Antibody Fv variants against the RNase III domain of Nostoc ribonuclease 3 1

The surface this antibody Fv covered on the RNase III domain of Nostoc sp. ribonuclease 3 1 was centred on a loop in which a phenylalanine sat among charged side chains, with helices to either side. Nothing here was measured at the bench: structures and binding effects alike were computed.

Target sequence: MYKLLMFRDDKLLRRALTHRSYVNENPEEGEHNERLEFLGDAILNFLSGEYLYRSHPDRGEDELTRRRSALVDEKQLAKFAIEVGLDFKMRLGKGAIRDGGYQNPNLLSSTFEAVIGAYYLDNN

Starting Fv: VH: EVQLVQSGAEVKKPGSSVKVSCKASGGFPDDARISWVRQAPGQGLEWMGVIFPISGSTNYAQKFQGRVTITADESTSTAYMELSSLRSEDTAVYYCARDLDRTGALGSWGQGTLVTVSS VL: NFMLTQPHSVSESPGKTVTISCTRSSGSSGLYPVQWYQQRPGSAPTTVIYEVSKRPSGVPDRFSGSIDSSSNSASLTISGLKTEDEADYYCQSVDPGSWYLVFGGGTKLTVL

Here is the predicted structure of the unmutated complex.
């Protein structure tokens, strides 16, 4: 099992995997993953920015910004999500499943960010 | 809580097709995934493919690509596996199985359907 | 794709402990979830371990699972062996992204 999915608080991981479509159909579930996605987006932008700053001291801000955008773009994050198996672990509502949600790059990338946010909270 | 009941044993000739059914007695959960696994006599378990009944999306093992078709009918809560161009080595017990709560495991298994391919 | 390798057979006496290994072929050192199934003659398989070490309801705690990421292997351990444990055991894992299930070749456990 990837370290990214190894949590002390299993409920926090479950929240990170829970899309709003699931909560809309299951009101008792509680909070969906969007606040975790917000946190994870900030963490990924920080870590990628730090990496690029240190790795390319001779590059200007415009180049670093373009490179950071490529590192954290939807397609790239969706690939990472698939690599760690989020496409079968996501908790989606029936409508989202019917619309092909398990293969949707937007949902995959958002869930990956939410797991990053949750992993950060579980380790701090 | 969900039981999977499969259709009965079949005897088929080489070159024909077989279609095995798998009915979920309690219906399909919204996020259910149904796999088909076969076991030739004295052999191990061999995964054939999966269907997501809600979307109809499938993925097949490469060995069976082009010969297997997995479908589902939501209204009857039934999944189907059809294997074409049968050969004697396709003689096996065919199982359907439902995933265990997104764990990557198969939790509920059907009773199995023996398919015998003989001339 | 990867392969899962199991010993063909193992045997042990009642009351003793046996361990069945499941080794993934070359590839990532990160292990995907490993499941274990028990199959008695003439019956469908049943799940005894999922997600490395978790037991479904009704499975005795003498069944345990573990993983060794340094050797890309998982293990099923059965303590306090009973004659009813005599069965074939299969490990299984998932190839992420494709929802592609891979089974080990199976291990025949004999309780003598």
């Amino acid at each position: 099992m990837y370290k990214l999915l190894m949590f002390r608080d299993d409920k926090l991981l479950r929240r990170a995997l829970t899309h709003r479509s699931y909560v809309n159909e299951n009101p008792e579930e509680g909070e969906h993953n969007e606040r975790l996605e917000f946190l994870g987006d900030a963490i990924l932008n920080f870590l990628s920015g730090e990496y690029l700053y240190r790795s390319h001291p001779d590059r200007g801000e415009d180049e670093l910004t373009r490179r950071r955008s490529a590192l954290v773009d939807e397609k790239q994050l969706a690939k990472f999500a698939i690599e760690v198996g989020l496409d079968f672990k996501m908790r989606l509502g029936k409508g989202a499943i019917r619309d092909g949600g398990y293969q949707n790059p937007n949902l995959l990338s958002s869930t990956f960010e939410a797991v990053i946010g949750a992993y950060y909270l579980d380790n701090n | 809580e969900v039981q999977l009941v499969q259709s009965g044993a079949e005897v088929k000739k080489p070159g024909s097709s077989v279609k095995v059914s798998c009915k979920a007695s309690g219906g399909f959960p919204d996020d259910a995934r149904i796999s088909w696994v076969r076991q030739a006599p004295g052999q191990g378990l061999e995964w054939m493919g999966v269907i997501f009944p809600i979307s109809g999306s499938t993925n097949y093992a490469q060995k069976f690509q082009g010969r297997v078709t997995i479908t589902a009918d939501e209204s009857t809560s039934t999944a189907y596996m059809e294997l074409s161009s049968l050969r004697s080595e396709d003689t096996a017990v065919y199982y359907c199985a439902r995933d265990l709560d997104r764990t990557g495991a198969l939790g509920s298994w059907g009773q199995g359907t023996l398919v015998t391919v003989s001339s | 794709n990867f392969m899962l390798t199991q010993p063909h057979s193992v045997s042990e006496s009642p009351g003793k402990t046996v361990t069945i290994s499941c080794t993934r072929s070359s590839g990532s050192s990160g292990l995907y979830p490993v499941q274990w199934y028990q199959q008695r003659p003439g019956s469908a398989p049943t799940t005894v371990i999922y997600e490395v070490s978790k037991r479904p309801s009704g499975v005795p705690d003498r069944f345990s699972g573990s993983i060794d990421s340094s050797s890309n292997s998982a293990s099923l351990t059965i303590s306090g062996l009973k004659t009813e444990d005599e069965a074939d055991y299969y490990c299984q894992s998932v190839d992420p992204g494709s929802w592609y299930l891979v089974f080990g070749g199976g291990t025949k456990l004999t309780v003598l």

Numbering ran sequentially along each chain, without an antibody scheme. At the outset, target Phe88 lay against heavy-chain Arg33 and light-chain Val94 and Trp99. Heavy-chain Arg102 rested on target Lys89 and Arg91, and light-chain Glu51 formed a salt bridge with that lysine. Heavy-chain Phe52 met target Tyr102, while heavy-chain Ile54 covered target Lys94, Ile97 and Arg98. Each round was built on, and compared with, the best design so far, called the reference.

Round 1 put histidine in place of light-chain Pro33, and the predicted outcome was a gain of affinity. The proline, in CDR-L1, had made no lasting contact, whereas histidine just reached target Val84, Gly85 and Phe88. That extra reach toward the central loop may have been the benefit. This variant became the reference.

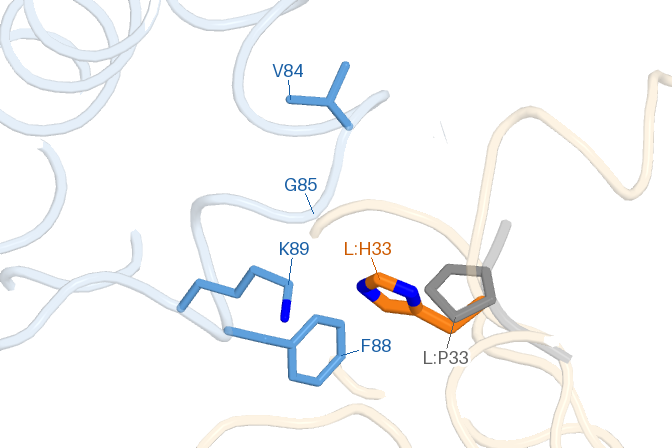
Histidine (orange) in place of light-chain Pro33 (gray), with target Val84, Gly85, Phe88 and Lys89 (blue). The close-ups each come from a single predicted structure, whose polar contacts are dashed; the discussion ignores those that don't recur across predictions.

In round 2, according to the prediction, asparagine in place of heavy-chain Asp31 made the binder far worse at holding the target. The CDR-H1 aspartate had only grazed target Ile97 and Tyr102, yet the variant could not be placed reliably. Such light contacts did not explain the loss.

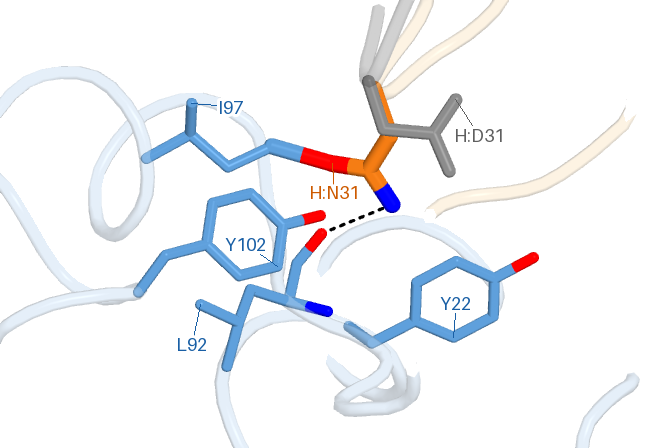
Asparagine in place of heavy-chain Asp31, with target Tyr22, Leu92, Ile97 and Tyr102.

With alanine in place of light-chain Val52 and methionine in place of light-chain Gly97, the round 3 variant's computed affinity decreased sharply. The valine had brushed target Met1, and the glycine target Ile82, Asp87 and Gln103. No dependable binding mode remained. Methionine may have crowded CDR-L3, but neither mutation was tested alone.

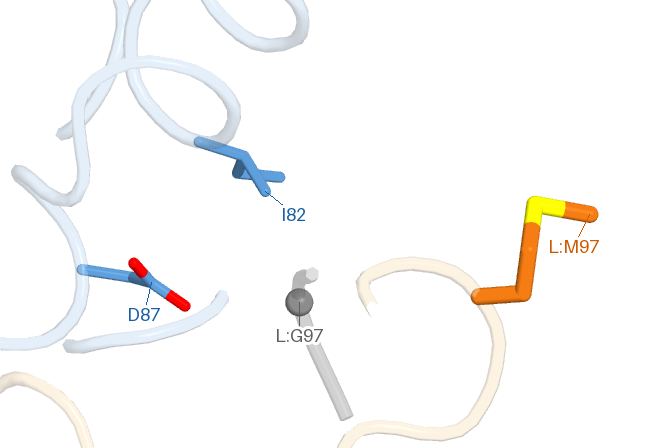
Methionine in place of light-chain Gly97, with target Ile82 and Asp87.

Alanine in place of light-chain Leu101, in round 4, yielded a binder predicted to be about equivalent to the reference. Neither side chain engaged the target steadily from this CDR-L3 position. Elsewhere, heavy-chain Arg33 gained a hydrogen bond to the backbone of target Asp87, and light-chain Trp99 settled against target Gln103, without evident benefit. The leucine stayed.

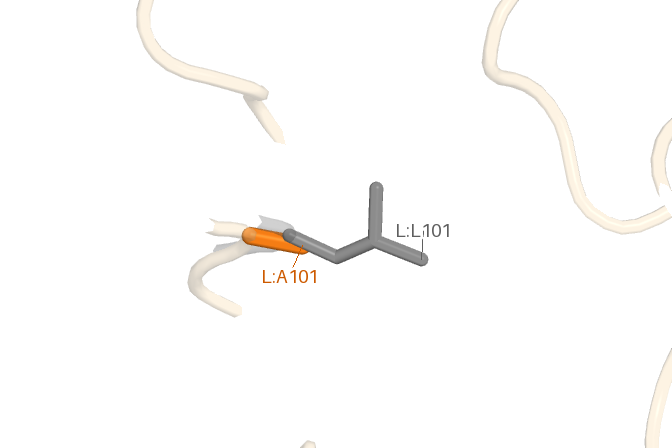
Alanine in place of light-chain Leu101, with no target residue near enough to draw.

In round 5, methionine in place of heavy-chain Asp31 together with isoleucine in place of heavy-chain Arg33 was very harmful to modelled binding. The aspartate had skimmed target Ile97 and Tyr102, and the arginine had lain against target Phe88; the variant's position was uncertain. Arginine pairs well with aromatic rings, so losing it may have mattered, although its share could not be separated.

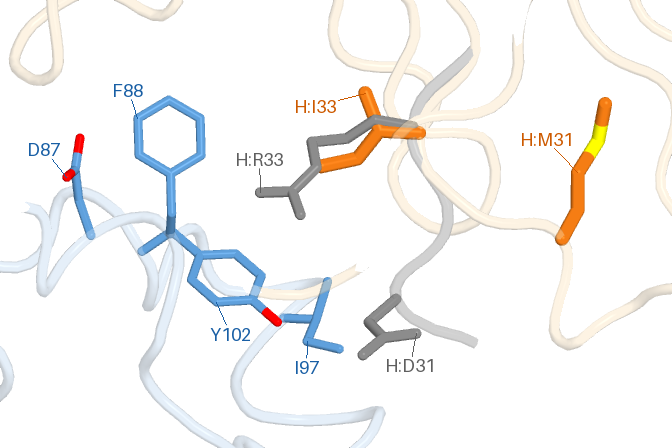
Methionine and isoleucine in place of heavy-chain Asp31 and Arg33, with target Asp87, Phe88, Ile97 and Tyr102.

For round 6, our calculations indicated that methionine in place of heavy-chain Arg102 strongly disfavored complex formation. This CDR-H3 arginine had packed against target Lys89 and Arg91 despite the like charge nearby. Removing the charge might have seemed helpful, but no convincing complex emerged, suggesting that arginine's length and flat, polar head outweighed any repulsion.

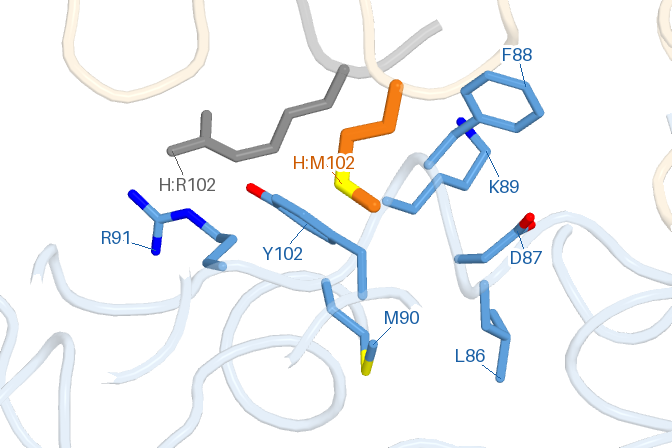
Methionine in place of heavy-chain Arg102, with target Phe88, Lys89, Met90 and Arg91.

Round 7 put tyrosine in place of both heavy-chain Phe52 and heavy-chain Arg102, and the predicted outcome was a large loss of affinity. The phenylalanine had lightly touched target Tyr102, and the arginine had covered target Lys89 and Arg91. Neither tyrosine could be positioned with confidence. Given round 6, losing the arginine may have been enough.

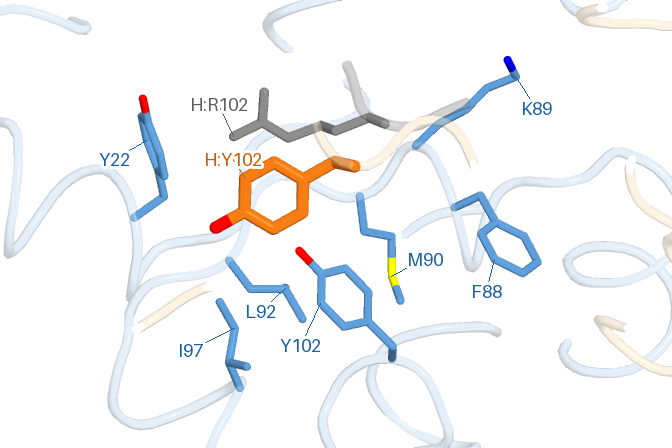
Tyrosine in place of heavy-chain Arg102, with target Phe88, Lys89, Met90 and Tyr102.

In round 8, isoleucine in place of heavy-chain Arg102 and methionine in place of light-chain Gly30 were predicted to make the binder far worse at holding the target. The glycine had no steady contact to lose, so suspicion fell on the arginine's packing against target Lys89 and Arg91. The new complex was too uncertain to confirm this.

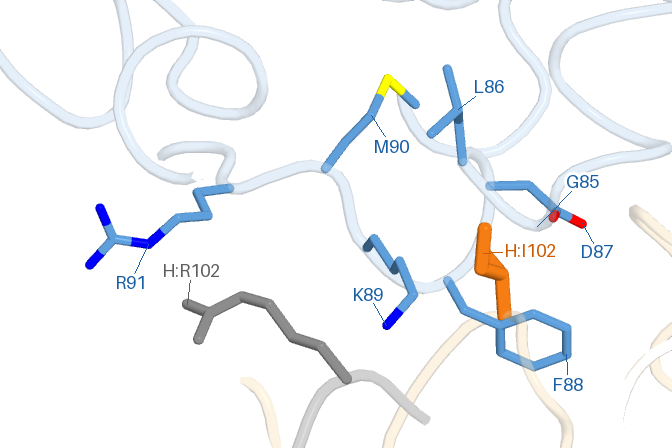
Isoleucine in place of heavy-chain Arg102, with target Phe88, Lys89, Met90 and Arg91.

With isoleucine in place of light-chain Lys54, the round 9 variant's computed affinity was roughly maintained. Contact between this CDR-L2 position and target Met1 became lighter, while light-chain His33 gained a hydrogen bond to the backbone of target Glu83. The lysine's charge seemed dispensable, but the mutation was not carried forward.

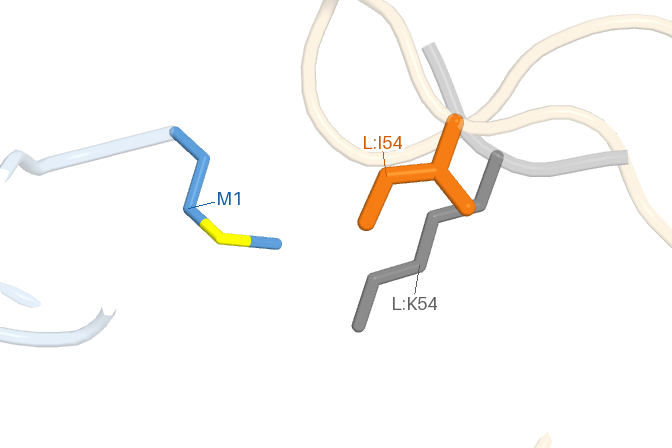
Isoleucine in place of light-chain Lys54, with target Met1.

Isoleucine in place of heavy-chain Thr103, in round 10, yielded what was predicted to be a much looser binder. The threonine had just reached target Phe88, and the variant found no settled position. Both side chains are beta-branched, so the lost hydroxyl or the added bulk may have disturbed CDR-H3.

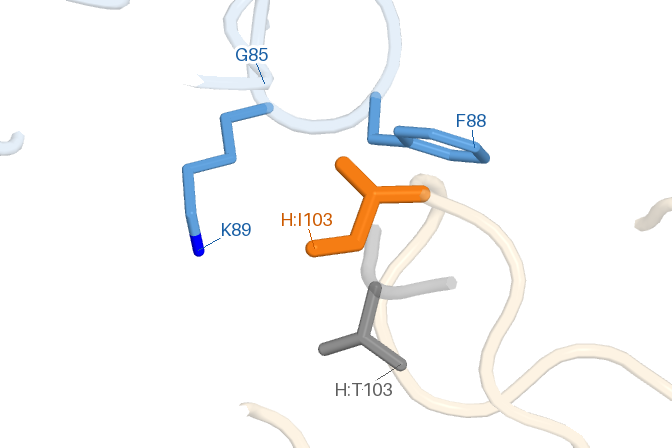
Isoleucine in place of heavy-chain Thr103, with target Gly85, Phe88 and Lys89.

In round 11, proline in place of heavy-chain Thr103 was very harmful to predicted binding. The glancing contact with target Phe88 again gave way to an ill-defined complex. Proline restricts the backbone and, like isoleucine, lacks a hydroxyl, so threonine perhaps served mainly to maintain the shape of CDR-H3.

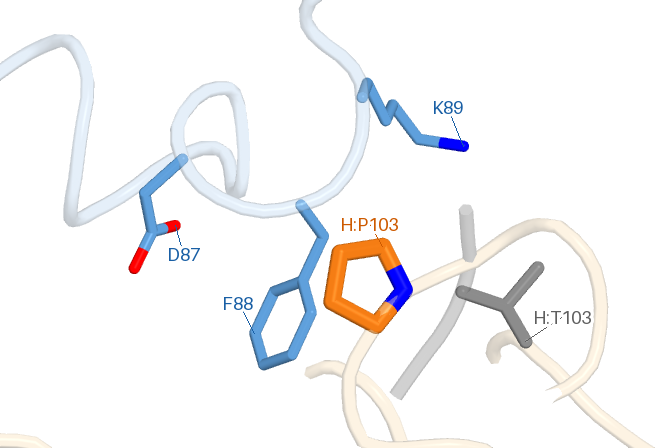
Proline in place of heavy-chain Thr103, with target Asp87, Phe88 and Lys89.

For round 12, the calculations indicated that glutamate in place of light-chain Asp95 favored complex formation. Neither acid touched the target consistently from this CDR-L3 position, so the contacts offered no explanation. The variant replaced the reference that had stood since round 1.

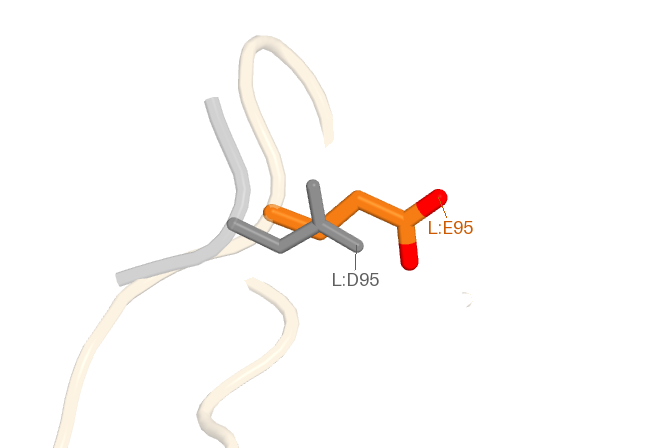
Glutamate in place of light-chain Asp95, with no target residue near enough to draw.

Round 13 put tryptophan in place of heavy-chain Arg33 and isoleucine in place of heavy-chain Arg102, and the predicted outcome was a large loss of affinity. The first arginine had rested on target Phe88 and the second on target Lys89 and Arg91; the variant had no trustworthy placement. Since every replacement of heavy-chain Arg102 had fared badly so far, this said little about the tryptophan.

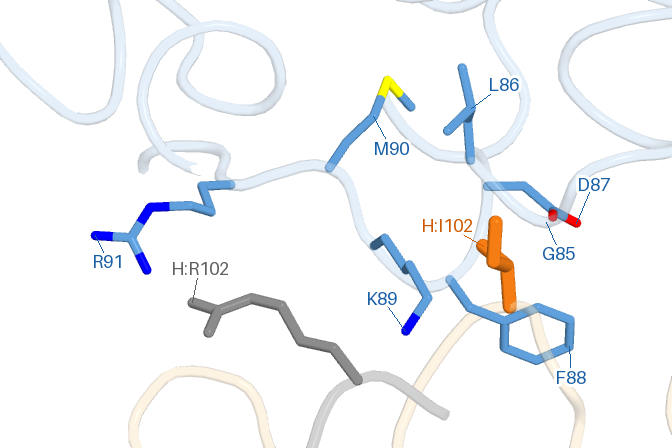
Isoleucine in place of heavy-chain Arg102, with target Asp87, Phe88, Lys89 and Arg91.

In round 14, according to the prediction, asparagine in place of heavy-chain Asp31 and leucine in place of heavy-chain Phe52 made the binder far better at holding the target. Asparagine grazed target Ile97 and Tyr102 just as aspartate had. In CDR-H2, phenylalanine had packed only against target Tyr102, whereas leucine also engaged target Ile97, perhaps because a branched side chain fitted that hydrophobic patch better than a flat ring. Heavy-chain Asp30 meanwhile lost its salt bridge to target Lys94. The same asparagine had fared very badly in round 2, so its effect apparently depended on context, whether the leucine or the intervening light-chain Glu95. Leucine was never tested alone, and both mutations entered the reference.

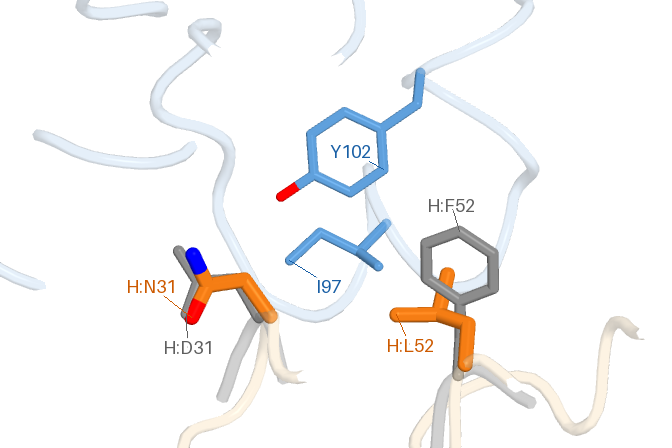
Leucine and asparagine in place of heavy-chain Phe52 and Asp31, with target Ile97 and Tyr102.

With glycine in place of both heavy-chain Arg102 and light-chain Tyr32, the round 15 variant's computed affinity decreased. The arginine had packed against target Lys89 and Arg91 and made a backbone hydrogen bond to that lysine; glycine merely brushed target Phe88 and Lys89. The tyrosine's packing against target Tyr2 likewise dwindled to a touch. Light-chain Lys54 no longer sat near the like charge of target Lys89, but the lost packing probably counted for more. Neither mutation was kept.

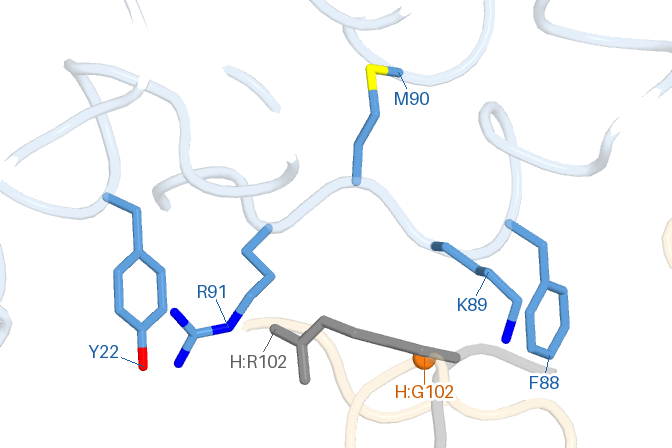
Glycine in place of heavy-chain Arg102, with target Phe88, Lys89, Met90 and Arg91.

Arginine in place of heavy-chain Gly104 and phenylalanine in place of light-chain His33, in round 16, yielded a binder predicted to be tighter. Where glycine had scarcely reached target Phe88, arginine lay against it. The light-chain phenylalanine kept histidine's contact with that ring, gave up a hydrogen bond to the backbone of target Glu83, and added packing against target Tyr2. Light-chain Val94 and Trp99 ceased to pack against target Phe88, and light-chain Lys54 was no longer close to target Lys89. Better packing around the target's aromatic rings was a plausible cause, though neither mutation could be credited alone. Both were kept.

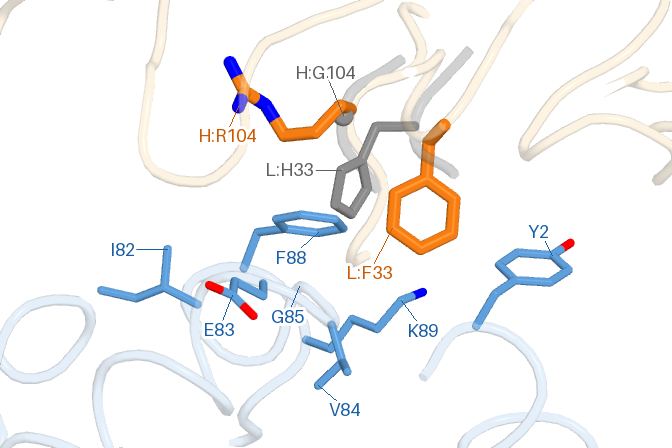
Phenylalanine in place of light-chain His33 and arginine in place of heavy-chain Gly104, with target Tyr2, Glu83, Phe88 and Lys89.

The round 16 variant ranked best overall, far above the start, and its interface was predicted with confidence. It differed from the start by heavy-chain Asn31, Leu52 and Arg104 and light-chain Phe33 and Glu95.

Final Fv: VH: EVQLVQSGAEVKKPGSSVKVSCKASGGFPDNARISWVRQAPGQGLEWMGVILPISGSTNYAQKFQGRVTITADESTSTAYMELSSLRSEDTAVYYCARDLDRTRALGSWGQGTLVTVSS VL: NFMLTQPHSVSESPGKTVTISCTRSSGSSGLYFVQWYQQRPGSAPTTVIYEVSKRPSGVPDRFSGSIDSSSNSASLTISGLKTEDEADYYCQSVEPGSWYLVFGGGTKLTVL

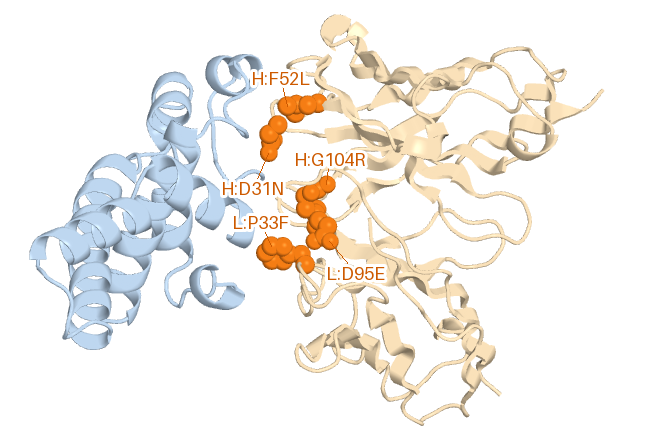
The whole final complex, with the target pale blue, the binder pale orange and the side chains that differ from the start as orange spheres.

The predictions favored a binder that met target Phe88 with an arginine at heavy-chain 104 and an aromatic ring at light-chain 33, the latter also reaching target Tyr2. Alongside, light-chain Tyr32 hydrogen-bonded to the backbone of target Ile82, Glu83 and Gly85. Target Lys89 and Arg91 were best served by arginine at heavy-chain 102, despite the like charges, with light-chain Glu51 pairing with the lysine. The patch around target Ile97 and Tyr102 suited branched hydrophobic side chains at heavy-chain 52 and 54, and glutamate was preferred at light-chain 95 without any steady contact. The predictions argued against replacing heavy-chain Arg102 or Thr103, and against changing heavy-chain Asp31 on its own. Less certainly, because these were only tested in pairs, they also disfavored hydrophobic replacements for heavy-chain Arg33 and bulk at light-chain Gly97.